# Editing a nanobody against a Bacteroidota leucine rich repeat protein

Target, a leucine rich repeat (LRR) protein from Bacteroidota: MINSAEEFKRLRESESKSEYQRAFTEKASIEICYDILKKYPDLAFWVAQNKTIPIEILYILAEHKNAKVRCMVARKRKIDDFILDKLREDPDEAVRYVLICNTNLSNEKKKLIKTSDSVWLEKQLKEIVENTL

Starting nanobody: QVQLQESGGGSVQPGGSLTLSCAASGYTRNIVLTGWFRQAPGKENEGVAAIDIDTIIITYADSVKGRFTISRDNAKDTVYLRMNSLKPEDTAIYYCASDDGFTPLGTKYKYWGQGTQVTVSS

A model of the two together, with the target as the first chain:
Amino acid sequence: MINSAEEFKRLRESESKSEYQRAFTEKASIEICYDILKKYPDLAFWVAQNKTIPIEILYILAEHKNAKVRCMVARKRKIDDFILDKLREDPDEAVRYVLICNTNLSNEKKKLIKTSDSVWLEKQLKEIVENTL
Amino acid sequence: QVQLQESGGGSVQPGGSLTLSCAASGYTRNIVLTGWFRQAPGKENEGVAAIDIDTIIITYADSVKGRFTISRDNAKDTVYLRMNSLKPEDTAIYYCASDDGFTPLGTKYKYWGQGTQVTVSS
């Protein structure tokens, strides 16, 4: 269990694989996640990567200004309809592409993702839906 | 610093198969995407396949879809490219690359290997 924002930062920045993997796998409370995001905003990407991240924190990070952070949210296995609704029309093509690639979304839900502004993205969606038939 | 070492290149006849390996070592904590790129003589570098660290995102160039398979073994920090039904146009130097972004077939990856030659000829 990660017990402080400072501990998360130390683990994530460690040269030891066993330590930076703890930042990926170990649970941090909602309060600690908020504290990390306030004190160390450049770590938001790695907070989003944590496999035990509370869904409430994902809701916040889905609106993050940095598209790389929103991409990390888009790839989560536990995304729900609320996150899908926030990201399906994301202005960043990479966020929508990552969402299309998410294997935990049904083809019906993937069809809700906006592709009208990108011929490339429309092709990727069509190929993924056709290849899963 | 991240070091990438390719292996498994060689010569095969058309229709043959090869499997390339990319072993990562060093400071790999920020790497989220690993890809294979190739450069034939006189041609520009092109993306072939990419895979993310959690195997959620897998992307292939159109020219290799159905023939090539990318995979990873996280215990060994190794990414593989299994190449089936090889054609003379697949002849190239194949590079492994790793990045901290999500542009799977972009050529601006941060870390690059030395390359391994694949030759497909009669």

The site is mostly helical. The binder's CDR1 loop sits by target R12, Y20 and W46, CDR2 lies over target R75, and CDR3 reaches a nonpolar patch around target M72 and V98. Numbering is sequential along each chain, with no antibody scheme applied. All structures and binding outcomes here are computed, not measured. Each step edits the template, meaning the best design so far.

## Step 1: Y27N and T59I

Binder Y27 in CDR1 rests against target E15, and T59 in CDR2 hydrogen-bonds to target Y97. Against the starting template, the pair likely wins on predicted binding and is kept.

N27 has no steady contact, while I59 packs against target Y97 and C101. Nearby, binder I56 gains a backbone hydrogen bond with target T103, although binder D100 loses its salt bridge to target K68. A nonpolar side chain plausibly suits position 59, but neither edit is tested alone.

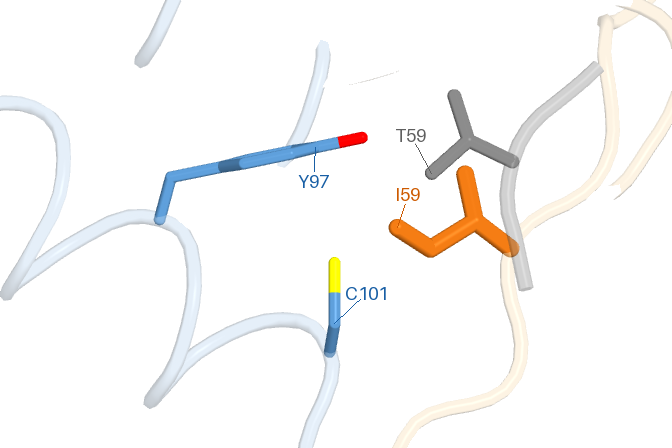
T59I beside target Y97 and C101, with the old side chain gray, the new one orange and target residues blue. In every panel, a dashed line is a polar contact in that particular model; the text counts only contacts that most of the models share.

## Step 2: N30S and D54T

Binder N30 in CDR1 hydrogen-bonds to target R12 and touches W46. D54 in CDR2 touches target F24 and forms a salt bridge with R75. The predicted effect on binding is a large drop, so the template stands.

The variant cannot be placed reliably on the target. Threonine lacks the charge for the bridge and serine may be too short for R12, so either could be responsible.

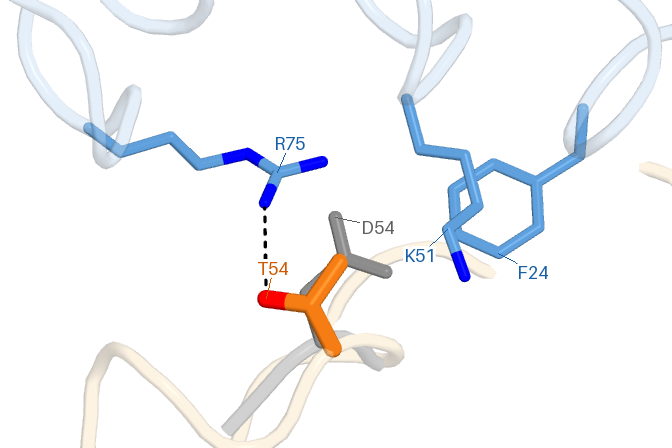
D54T with target F24, K51 and R75.

## Step 3: R29P, I56T and I59P

Binder R29 in CDR1 lies against target R12 and Y20, with a backbone hydrogen bond to R12. In CDR2, I56 contacts target R75, R77 and T103, and I59 covers target Y97 and C101. The computed call: far worse.

No dependable bound structure emerges. Proline removes a backbone hydrogen-bond donor and restricts the chain, so these edits may distort both loops.

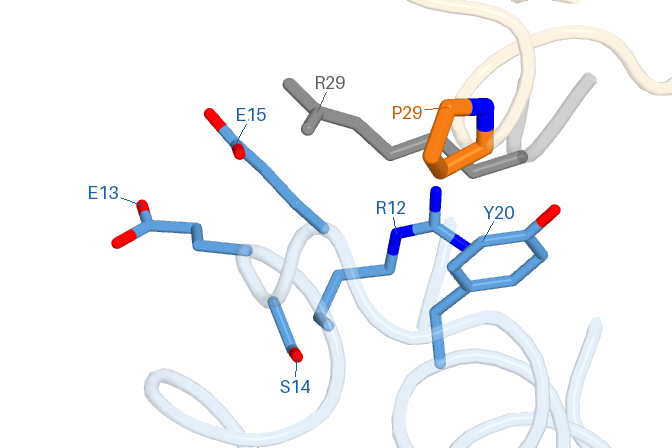
R29P with target R12, E13, S14, E15 and Y20.

## Step 4: R29Y and I57W

Binder R29 sits on target R12 and Y20, while I57 in CDR2 fits among target R75, V98, C101 and N102. Against the template, this pair is expected to lose heavily on binding.

The binding geometry is uncertain. Tryptophan may crowd position 57, and tyrosine may be a poor substitute for arginine's flexible reach.

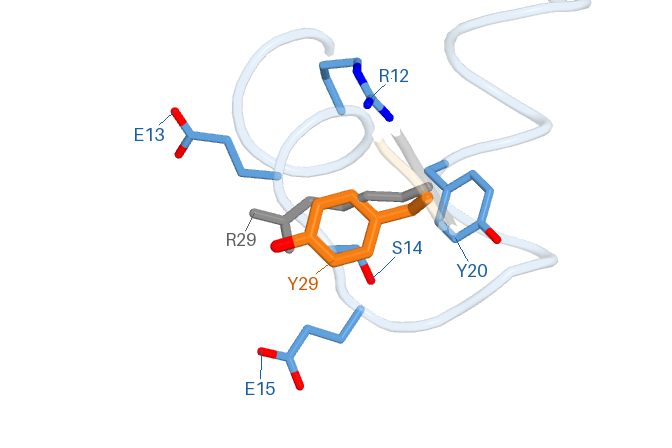
R29Y near target R12, E13, S14, E15 and Y20.

## Step 5: R29W and I56H

These edits replace binder R29, on target R12 and Y20, and binder I56, on target R75, R77 and T103. What they do to modelled binding is reduce it sharply.

There is no trustworthy complex to inspect. Proline, tyrosine and tryptophan at 29 have all accompanied large losses, which suggests that arginine matters, though each came with other edits.

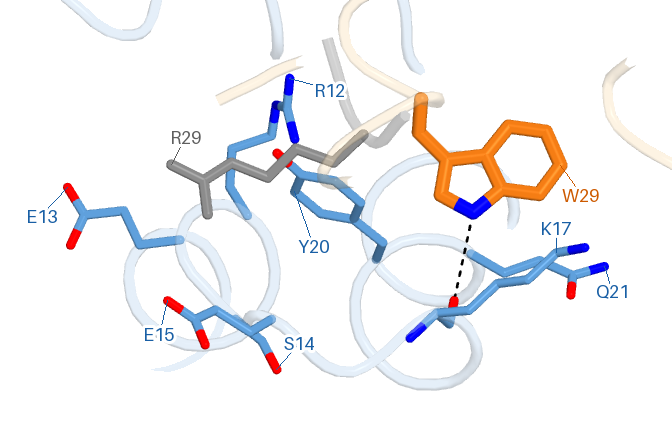
R29W among target residues including R12, K17, Y20 and Q21.

## Step 6: I57V and Y109W

Binder I57 touches target R75, V98, C101 and N102, whereas Y109 in CDR3 has no stable partner on the target. The predicted call: better, and both edits join the template.

V57 keeps only the contact with target R75, and W109 still makes no lasting contact. The contacts do not explain this gain.

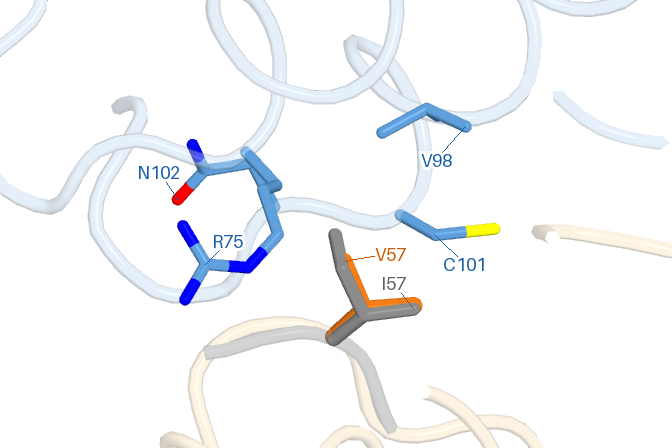
I57V with target R75, V98, C101 and N102.

## Step 7: N30D, D99Q and K108P

Binder N30 hydrogen-bonds to target R12 and leans on W46. D99 and K108 in CDR3 have no persistent target contacts. Against the template, the trio likely wins on predicted binding by a wide margin, and it carries forward.

D30 forms a salt bridge with target R12 and keeps W46, adding a complementary charge with little change in shape. Q99 and P108 remain without partners, yet binder F102 picks up target F45 and C71, and binder P104 picks up target V98. The new bridge, a better seated CDR3 or both could account for the gain.

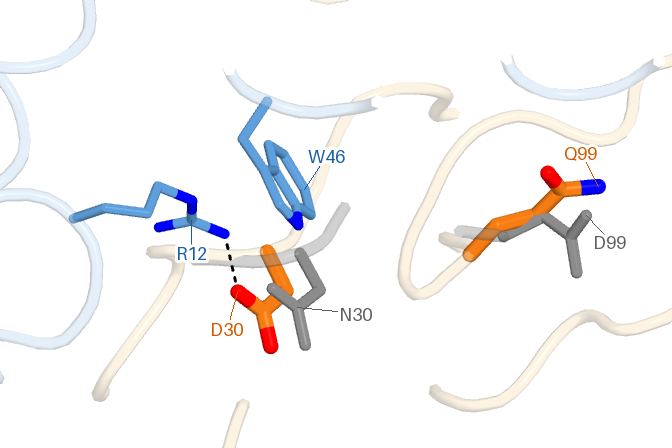
N30D and D99Q, shown with target R12 and W46.

## Step 8: D54I, F102L and L105P

Binder D54 pairs with target R75 and touches F24. In CDR3, F102 nestles among target F45, C71, M72, R75 and V98, and L105 covers target A94, Y97 and W120. The expected effect on binding is a steep decline.

The variant finds no convincing placement. It removes a charge, shrinks a central nonpolar residue and constrains the loop all at once, so the causes cannot be separated.

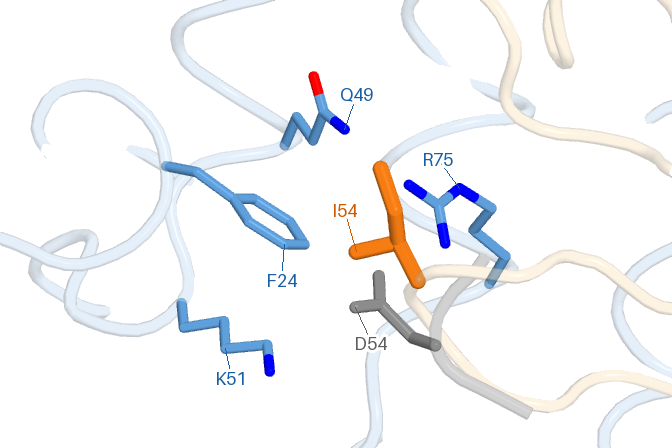
D54I overlaid on the template's pose, with target F24, Q49, K51 and R75.

## Step 9: R29Y and L105T

Binder R29 packs against target R12, E13 and Y20 and hydrogen-bonds to the backbone of target E13 and S14. Binder L105 rests on target A94, Y97 and W120. The modelled call: far worse.

Y29 lies instead by target Y20, Q21 and F24, and binder D30 and V32 lose target W46. T105 gives up target A94. Arginine's hydrogen bonds may hold CDR1 in place despite the like charge of target R12, which would fit every replacement tried at 29.

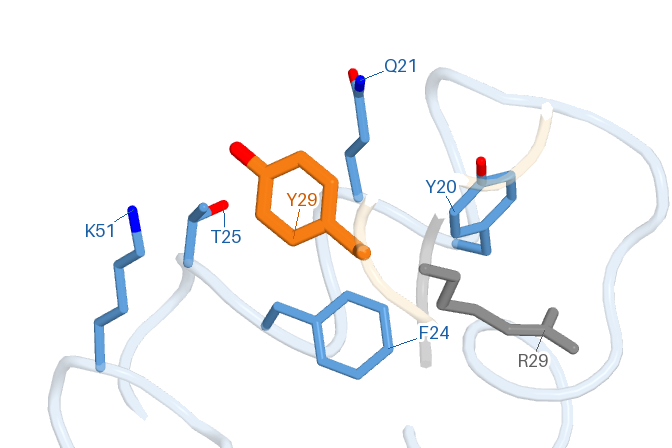
R29Y with target Y20, Q21, F24, T25 and K51, the old binder overlaid on the new pose.

## Step 10: T28L and T103Y

Binder T28 in CDR1 hydrogen-bonds to target Y20, and the binder's own T103 in CDR3 only grazes target K68. Against the template, the pair is predicted to win on binding, and both edits stay.

L28 holds target Y20 through a backbone hydrogen bond. Y103 spreads across target K68, C71, D92 and A94 and hydrogen-bonds to D92. Covering this little-used surface seems the likelier source of the gain, though the edit is not isolated.

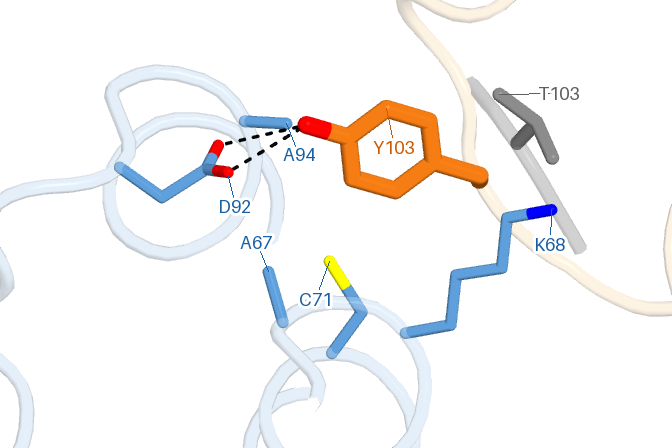
Binder T103Y with target A67, K68, C71, D92 and A94.

## Step 11: N27F and D52V

Binder N27 just brushes target E15 and Y20, while D52 in CDR2 forms a salt bridge with target R75. What this variant does to computed binding is cut it severely.

F27 reaches target E15, but V52 has no steady contact, and binder D54 loses a salt bridge to target K51. Removing an acid from this basic patch is probably the main cost.

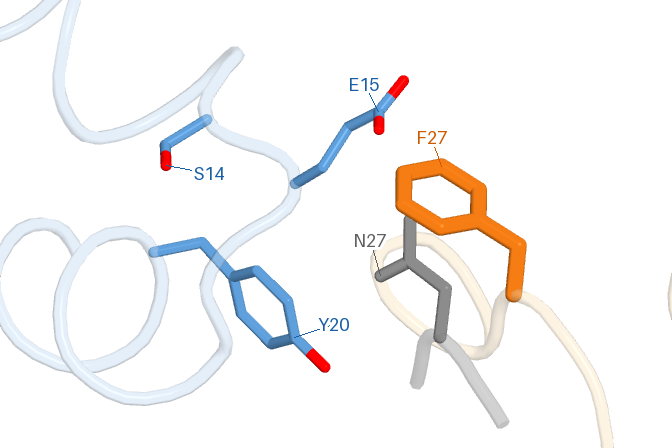
N27F with target S14, E15 and Y20.

## Step 12: L28Y and F102L

Binder L28 has its backbone bond to target Y20, and binder F102 contacts target F45, C71, M72, R75 and V98. The predicted call: far worse.

Y28 hydrogen-bonds to target K17 instead, and L102 no longer reaches target F45 or C71. Together with step 8, this suggests that leucine underfills the patch, although Y28 may contribute.

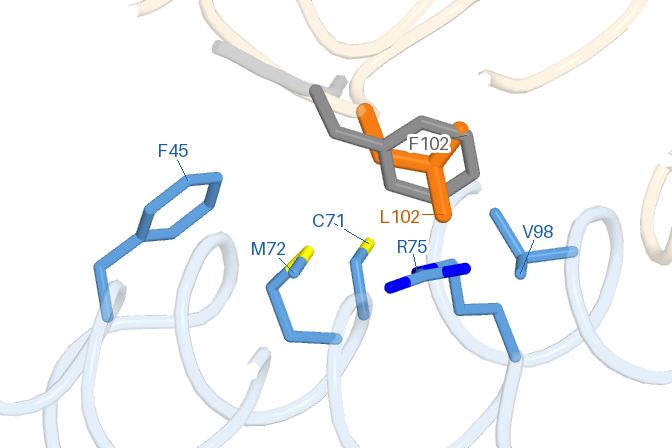
F102L with target F45, C71, M72, R75 and V98.

## Step 13: D52L and L105E

Binder D52 pairs with target R75, and binder L105 lies on target E93, A94, Y97 and W120. Against the template, these edits likely lose badly on predicted binding.

No reliable bound arrangement is found. Leucine cannot form the salt bridge, and glutamate would presumably put a negative charge on a largely nonpolar surface beside target E93.

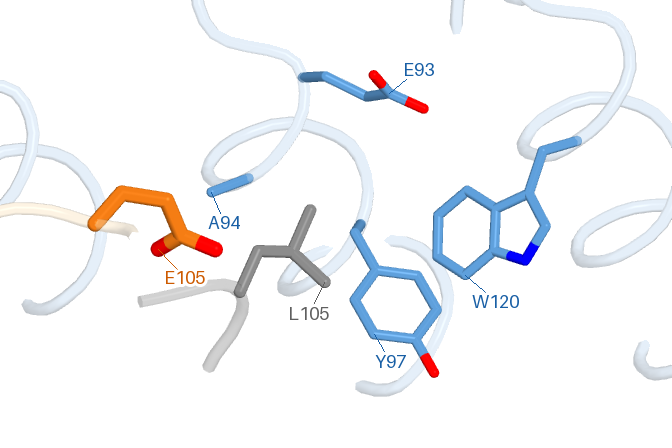
L105E overlaid on the template's pose, with target E93, A94, Y97 and W120.

## Step 14: D52S, P104A and L105R

Binder D52 bridges to target R75, P104 touches target V98, and L105 covers target E93, A94, Y97 and W120. The modelled effect on binding is a large reduction.

S52 and A104 make only glancing contacts. R105 forms a salt bridge with target E93 and keeps W120, but leaves A94 and Y97. The new ion pair apparently cannot repay the lost bridge and packing.

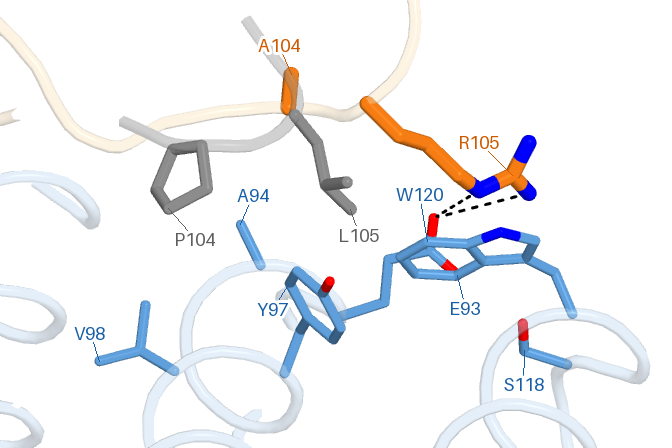
L105R and P104A with target E93, A94, Y97, V98, S118 and W120.

## Step 15: I56L, Y103W and L105V

Binder I56 contacts target R77 and T103, binder Y103 hydrogen-bonds to target D92, and binder L105 spans target E93, A94, Y97 and W120. The computed call: worse.

L56 preserves its backbone bonds, but binder I58 loses one to target C101. W103 still packs but lacks the bond to target D92, and V105 misses target E93 and W120. Several modest losses may add up, even with such conservative edits.

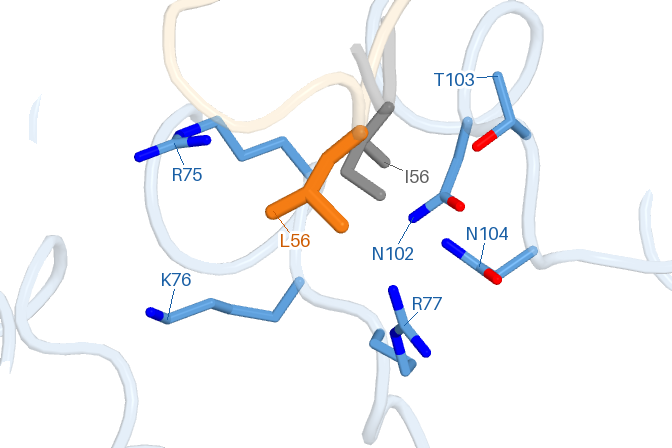
I56L with target R75, K76, R77, N102, T103 and N104.

## Step 16: D52F and I53V

Binder D52 pairs with target R75, and its neighbor I53 skims target Q49 and R75. Against the template, the pair is expected to lose on binding by a wide margin.

F52 touches target R75 without a salt bridge, V53 remains marginal, and binder D54 loses its bridge to target K51. Valine, leucine, serine and phenylalanine at 52 all accompany large losses, pointing to the missing charge as a common cause.

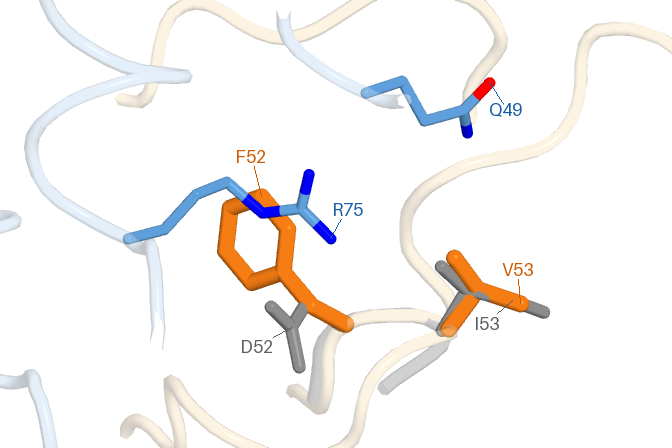
D52F and I53V with target Q49 and R75.

## The resulting design and what the target wants

The best design overall comes from step 10. It carries Y27N, T28L, N30D, I57V, T59I, D99Q, T103Y, K108P and Y109W. Its predicted binding is far better than the starting nanobody's, and its interface is modelled with confidence.

Final sequence: QVQLQESGGGSVQPGGSLTLSCAASGNLRDIVLTGWFRQAPGKENEGVAAIDIDTIVIIYADSVKGRFTISRDNAKDTVYLRMNSLKPEDTAIYYCASQDGFYPLGTPWKYWGQGTQVTVSS

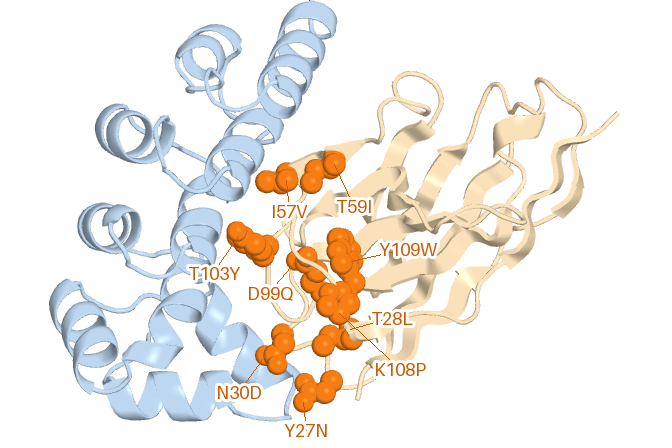
The whole final complex, with the target pale blue, the binder pale orange and side chains that differ from the start as orange spheres.

The predictions favor acids facing the target's basic residues: binder D30 at target R12, D52 at target R75, and D54 between target K51 and R75. They also favor keeping binder R29, whose side chain bonds to the backbone of target E13 and S14. Along CDR2, the preferred design uses aliphatic residues at 56 to 59, with I56 and I58 pairing backbone to backbone with target T103 and C101.

In CDR3, the predictions favor phenylalanine at 102 for the patch around target M72, tyrosine at 103 to both pack and bond to target D92, and leucine at 105 against target Y97 and W120. They argue against neutralizing binder 52 or 54, putting aromatics or proline at 29, shrinking 102, and making 105 shorter or charged. Because every step combines edits, these preferences for individual positions remain inferences.